The site on the bacterial RapZ C-terminal domain-containing protein posed a problem of mixed chemistry. Its helices, strands and adjoining loop set charged and polar side chains among hydrophobic ones, so a binder had to cover nonpolar surface without leaving buried polar groups unpaired. The binder was a 120-residue nanobody, numbered here sequentially rather than by an antibody scheme.

Target sequence: MDSQSAASKENVRILLFSFGFKHGVPVDANLLFDVRFLPNPYWQEDLRPKSGLQEEVSSYVVGSDQGRDFLELLEPLLLLVAAGMVRNKRDLRIGIGCTGGRHRSVAVVEALTHKLSVGSDFQVRASHRDIDKDAS

Starting nanobody: EVQLVESGGGLVQPGGSLRLSCTTSTSSFSDYAMGWYRQAPGKQRELVASIYLGHLTPYADSMKGRFTISRDNARNTVFLEMNNLTTEDTAVYYCNAFRLFGGEGGENYWGQGTQVTVSS

Structure prediction before any mutation:
């Protein structure tokens, strides 16, 4: 059994999570991406009360030219890093941040989780740290 | 539990077309990534296309321009339109529903499969 075969038998998880910068920057991520450069749904009255779990917000953010380009570049980068984590038997923890952690970061995490779950053999898990903190 | 009911398979000549349908009975259909996979004899099951939140996975080069995935959330149905079929498209086609939960184990459901045979 070679070292690659032995490493591939270990469970390696890609742990994606969304967060809001105004609620604190996480300290336990291997990679952090600031997605505040993506179109901001907050300035759209009909999108503001929604979240990145809804199609309208997701289409506005990750369906934009910038969003599509970002995800197209990010997926292979994450797979490269994840392969390295397999050799080191470690989970890959990735934080995706926007201002409040409700719209852009959530939309990006959901889209990435979909792409990685159907496009790879890695175990992919997602969470949304701050999605409900600004609901009132 | 989510039950998936596939239809639309069958025998078709090369250059022909088929439209596959897969209907589910769940109150949370929009929460699922819906997809089509296929498995030819002696091959591993492969992704044809998956669609979630209005976005879809890229088609493989061999399917590009010929296959279209779409969904109708009001009718809990996902479709695969297949045009200009060749004998290499002969396979069992499976509908898949995968729920993406934050931190929870995903729910993954498969249909029984529908045979598509492209033969002259």
């Amino acid at each position: 059994m070679d070292s690659q075969s032995a490493a591939s038998k270990e469970n390696v998880r890609i742990l994606l999570f969304s967060f809001g910068f105004k609620h604190g920057v996480p300290v336990d991520a291997n990679l952090l991406f600031d997605v505040r450069f993506l179109p901001n749904p907050y300035w759209q009255e009909d999108l503001r009360p929604k979240s990145g779990l809804q199609e309208e917000v997701s289409s506005y953010v990750v369906g934009s030219d910038q969003g599509r380009d970002f995800l197209e570049l990010l997926e292979p980068l994450l797979l490269l890093v994840a392969a390295g984590m397999v050799r080191n038997k470690r989970d890959l923890r990735i934080g995706i941040g926007c201002t409040g952690g409700r719209h852009r970061s959530v939309a990006v995490v959901e889209a990435l989780t979909h792409k990685l779950s159907v496009g790879s053999d890695f175990q992919v898990r997602a969470s949304h740290r701050d999605i409900d903190k600004d609901a009132s | 539990e989510v039950q998936l009911v596939e239809s639309g398979g069958g025998l078709v000549q090369p250059g022909g077309s088929l439209r596959l349908s897969c209907t589910t009975s769940t109150s949370s259909f929009s929460d699922y990534a819906m997809g089509w996979y296929r498995q030819a004899p002696g091959k591993q099951r492969e992704l044809v296309a998956s669609i979630y939140l209005g976005h879809l996975t890229p088609y493989a080069d061999s399917m590009k321009g010929r296959f279209t995935i779409s969904r109708d959330n009001a009718r809990n149905t996902v479709f695969l339109e297949m045009n200009n079929l060749t004998t290499e498209d002969t396979a069992v086609y499976y509908c898949n529903a995968f729920r993406l939960f934050g931190g929870e184990g995903g729910e993954n459901y498969w249909g029984q499969g529908t045979q598509v045979t492209v033969s002259s």

Every structure and every verdict on binding came from prediction, not measurement. Each variant was made from the best design so far, the baseline. At the start, the binder's CDR2 supplied hydrogen bonds from S50 to target H114, Y52 to target E110 and H55 to target S58. In CDR3, F98 lay against target S117 and L100 against target T113, while framework L47 met target V118.

Against the target, the variant with Y52L and G102F was predicted to perform far worse than the baseline. It could not be placed reliably. Leucine removed the hydroxyl that had bonded to target E110 and the ring that had covered target H114, while phenylalanine added bulk where glycine had grazed target A126. Either change could have been responsible.

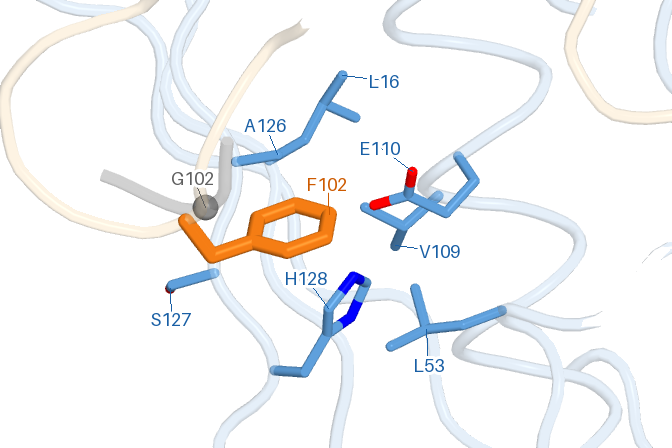
G102F overlaid on the baseline pose near target E110, A126 and H128, with the old residue gray, the new orange and the target blue. These views use one predicted model apiece and draw its polar contacts as dashes; the text follows the consensus of the predictions, so the two can differ.

Modelling A33R, S50V and I51Y suggested much poorer binding. No dependable pose emerged. All three original residues had bordered target H114, so crowding there was plausible, and valine could not retain serine's hydrogen bond.

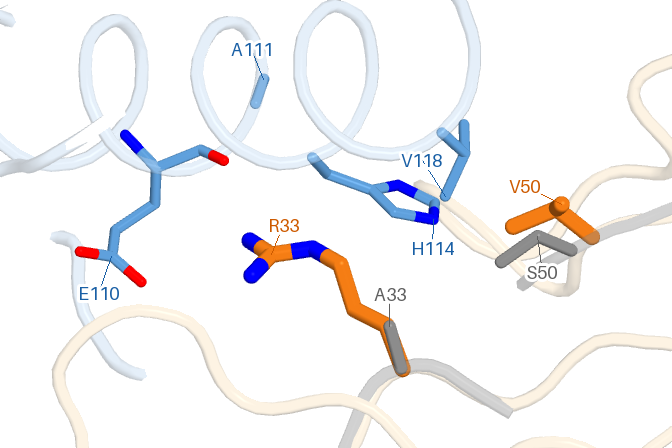
A33R and S50V overlaid on the baseline pose near target H114 and V118.

Relative to the baseline, F101R with G105S was predicted to bind far better. Phenylalanine had only brushed target A126, whereas arginine hydrogen-bonded to the backbone of target L53, suggesting that a long, polar-tipped side chain suited this loop. Position 105 made no steady contact before or after. The pose shifted, bringing binder L53 onto target L53 and costing binder H55 its bond to target S58. Both changes were carried forward.

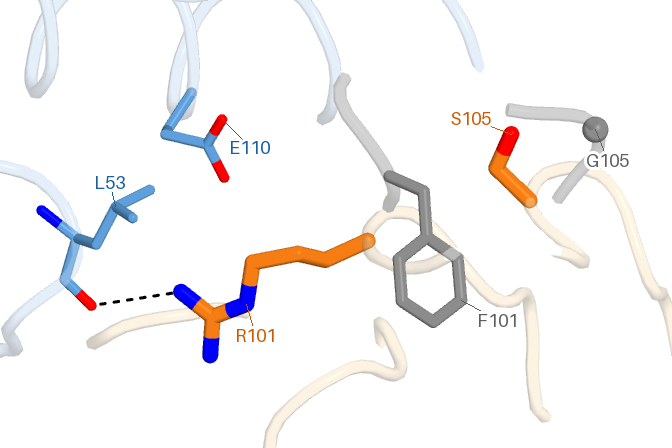
F101R and G105S, with target L53 and E110.

For the binder carrying P58V and S105D, predicted association was favored over the baseline. Where proline had made only glancing contact, valine rested against target K115 and V118. Aspartate engaged the strands, forming a hydrogen bond to target Q123 and a salt bridge with target R125. As the pose moved again, binder H55 regained its bond to target S58 and binder L53 lost contacts. Either change may have helped, and both entered the baseline.

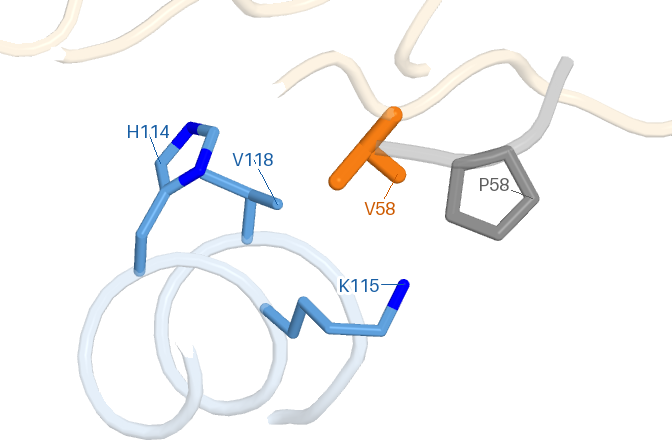
P58V near target K115 and V118, with the earlier binder overlaid on the new pose.

The variant combining Y52L, V58M and D105V performed far worse than the baseline in the prediction. It yielded no trustworthy complex. The new side chains could not reproduce the polar bonds to target E110, Q123 and R125, which may have contributed.

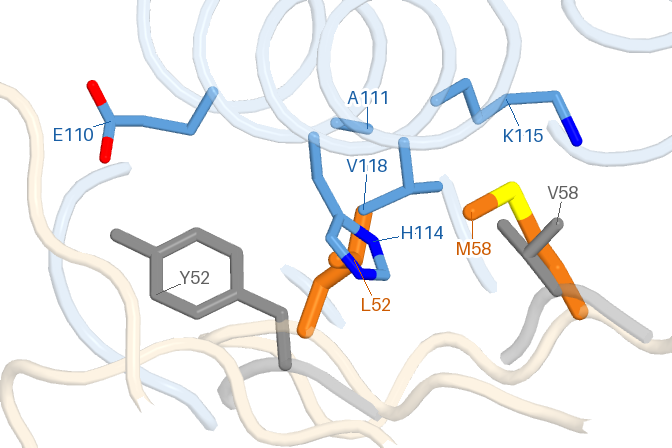
Y52L and V58M overlaid on the baseline pose near target E110, H114 and V118.

Computation on L53Y and L100Y pointed to much poorer binding. The binder's placement became uncertain. Its L100 had fitted against target T113 and H114, where tyrosine may have been too large, but the added bulk at the lightly engaged position 53 could also have mattered.

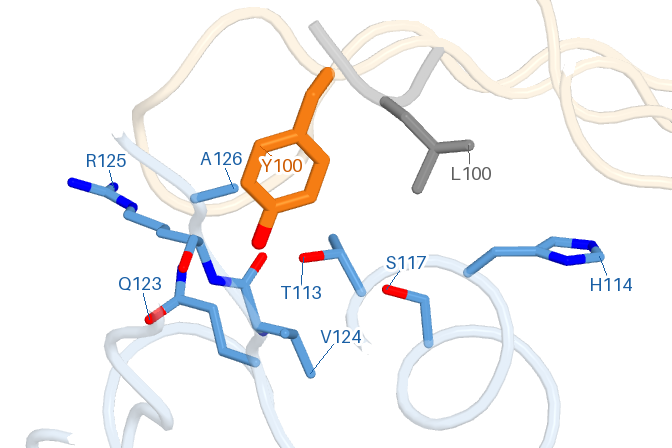
L100Y overlaid on the baseline pose near target T113, H114 and A126.

Compared with the baseline, G54S, L100I and D105W together were expected to bind better. Serine turned a faint contact with target E55 into backbone and side-chain hydrogen bonds. Isoleucine kept the packing on target T113 and H114 and added a main-chain hydrogen bond with target A126, perhaps because β-branching favors an extended backbone. Tryptophan gave up aspartate's polar bonds but spread across target R13, I14, L15, Q123, V124 and R125, where even the polar residues offer aliphatic stretches to a broad ring. All three changes were kept, though their contributions could not be separated.

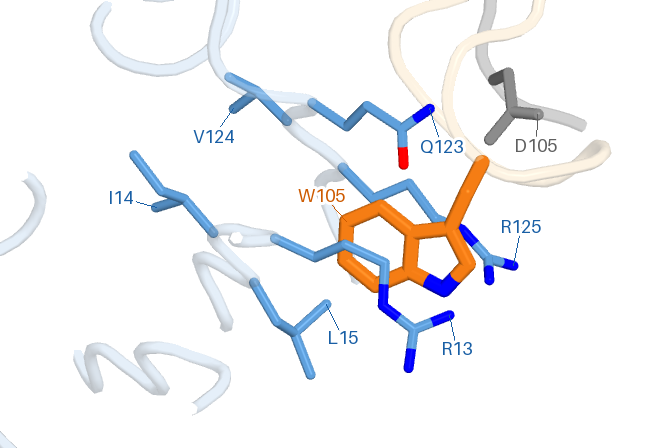
D105W with target R13, I14, L15, Q123, V124 and R125.

With Y52L, L53M and I100L, modelled association was strongly disfavored relative to the baseline. No credible pose was found. The changes simultaneously altered residues that had met target E110, E55 and T113, respectively. Leucine had been accommodated at position 100 before, making that reversion an unlikely sole cause.

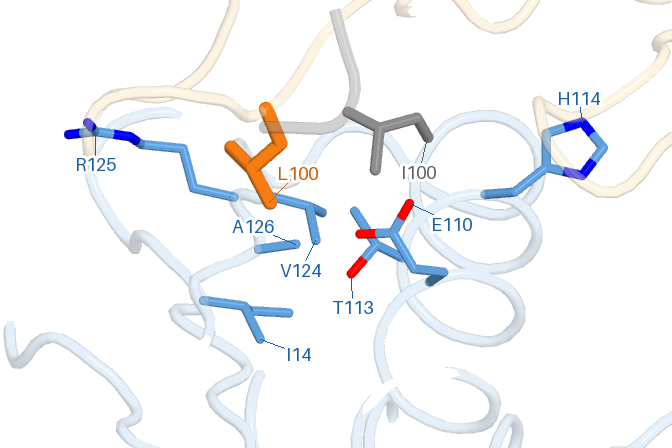
I100L overlaid on the baseline pose near target T113, H114 and A126.

Against the target, the Y52L, S54D and G106D variant was computed to fare far worse than the baseline. It too lacked a reliable pose. Besides removing the tyrosine, it put a carboxylate where serine had bonded to target E55, possibly causing repulsion, and another where glycine had skimmed target Q123.

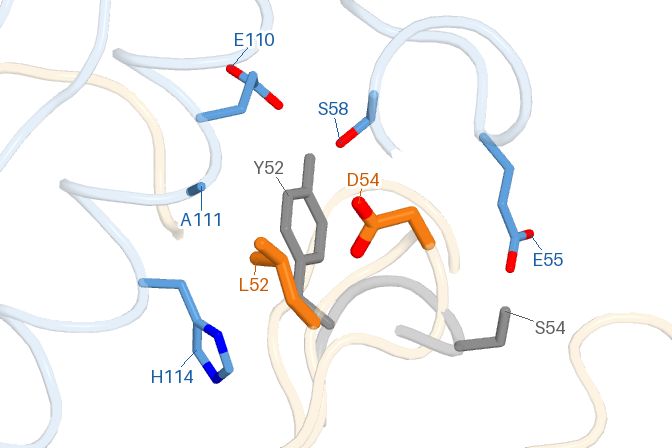
Y52L and S54D overlaid on the baseline pose near target E55, E110 and H114.

Modelling Y52L with R101M indicated much weaker binding. The complex could not be confidently positioned. In the baseline, binder R101 now lay against target L53 and formed a salt bridge with target E110, so the changes stripped that glutamate of both polar partners. Every variant containing Y52L had lost a dependable pose, which implicated the tyrosine, although it was never changed alone.

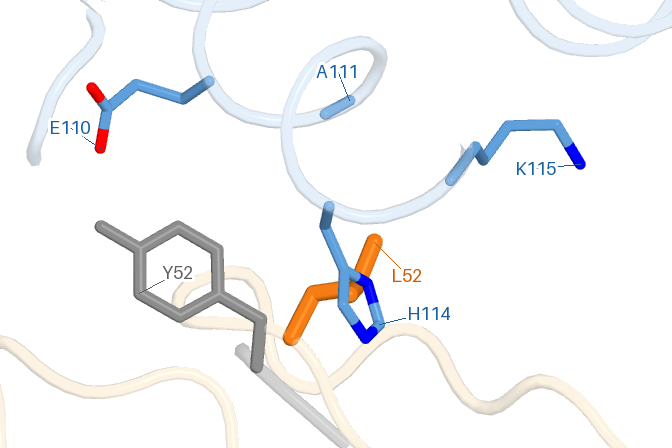
Y52L overlaid on the baseline pose near target E110 and H114.

Relative to the baseline, V58Q with R101Y was predicted to bind about the same. Glutamine preserved valine's contact with target V118. Tyrosine lost the salt bridge but stayed on target L53 and reached target S127 and H128, so broader packing may have compensated. The baseline was retained.

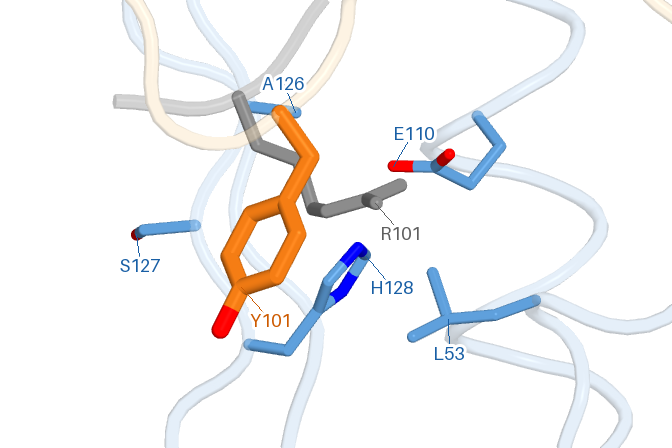
R101Y with target L53, E110, S127 and H128.

For the binder bearing R101S and G102I, computed association was disfavored relative to the baseline. Serine gave up arginine's hold on target L53 and E110 and scarcely reached target A126. Isoleucine gained a contact with target H128 that glycine had lacked, but this apparently did not offset the losses, which included packing between binder W105 and target I14.

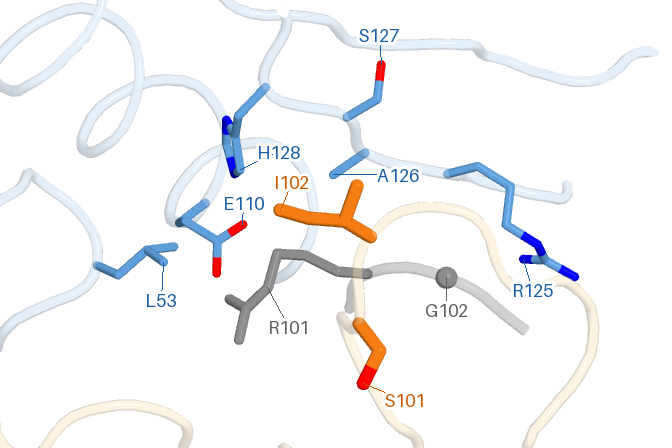
R101S and G102I with target L53, E110, A126 and H128.

The S54L and G102S variant was predicted to perform on par with the baseline. Leucine kept the backbone hydrogen bond to target E55 and replaced the side-chain bond with packing, suggesting that the hydroxyl was dispensable. Binder S102 made no lasting contact, while the backbone of binder H55 gained a bond to target E55. Neither change was adopted.

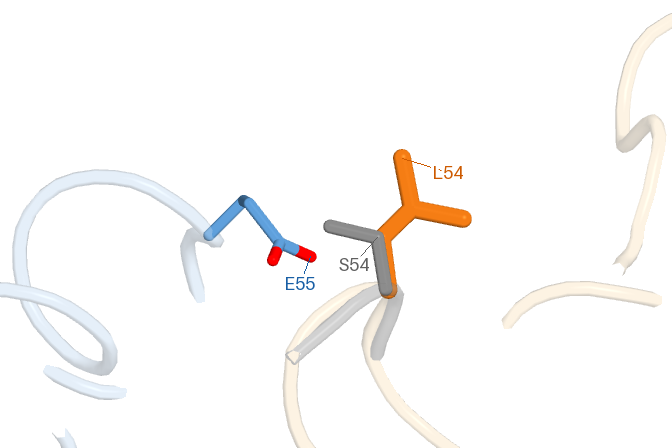
S54L beside target E55.

Evaluating L56N and G102T suggested much poorer binding in the model. No pose was secure enough to interpret. Asparagine put a polar amide where leucine had covered target A111, and threonine may have constrained CDR3 where glycine had allowed flexibility. The cause remained unresolved.

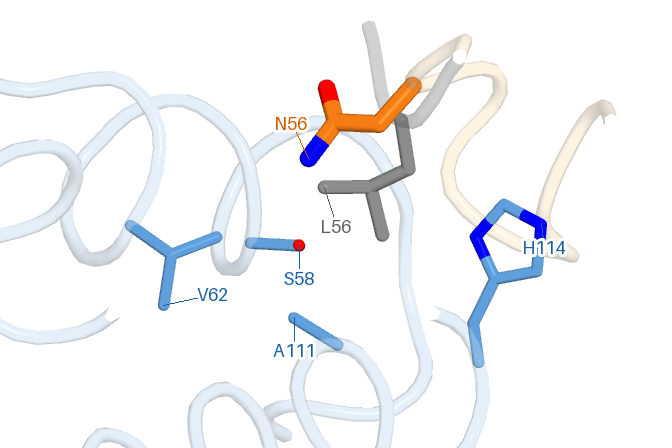
L56N overlaid on the baseline pose near target V62, A111 and H114.

Compared with the baseline, L56I with I100N was expected to bind worse. Binder I56 kept contact with target A111 and added target K115. Asparagine still met target T113 but lost the packing on target H114 and the main-chain bond with target A126. The pose shifted, and binder W105 lost contact with target I14 and L15. These losses pointed toward position 100 without isolating it.

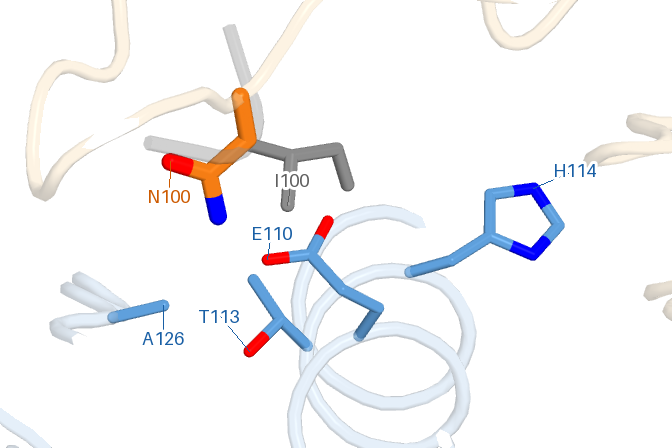
I100N with target E110, T113, H114 and A126.

The best design overall carried G54S, P58V, L100I, F101R and G105W relative to the start. It had a confidently modelled interface and was predicted to bind far better than the starting nanobody.

Final nanobody: EVQLVESGGGLVQPGGSLRLSCTTSTSSFSDYAMGWYRQAPGKQRELVASIYLSHLTVYADSMKGRFTISRDNARNTVFLEMNNLTTEDTAVYYCNAFRIRGGEWGENYWGQGTQVTVSS

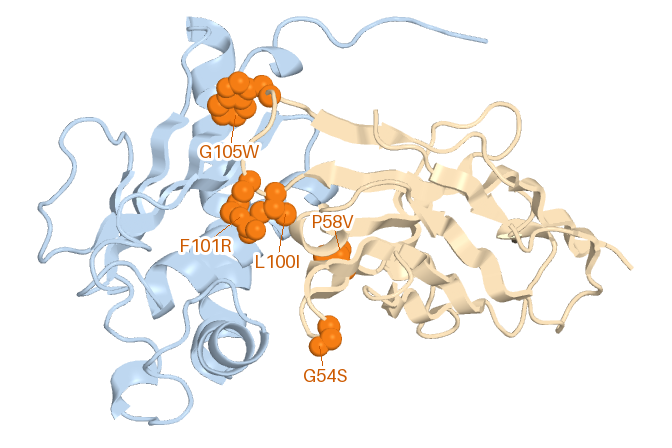
The final complex, with the target pale blue, the binder pale orange and side chains differing from the start as orange spheres.

The predictions favored a binder that gripped the helices with CDR2 and extended CDR3 onto the strands. In CDR2, this meant tyrosine at 52 against target E110 and H114, serine at 50 bonding to target H114, histidine at 55 against target S58 and S59, and an aliphatic residue at 56 on target A111. Positions 54 and 58 appeared more permissive. In CDR3, the preference was for isoleucine at 100, a long, polar-tipped arginine or tyrosine at 101 reaching target L53, and tryptophan at 105 across the strands. The changes to avoid, all judged in combinations, were leucine at 52, added bulk around target H114, asparagine at 56 or 100, a short side chain at 101, large or branched residues at 102 and negative charge beside target E55.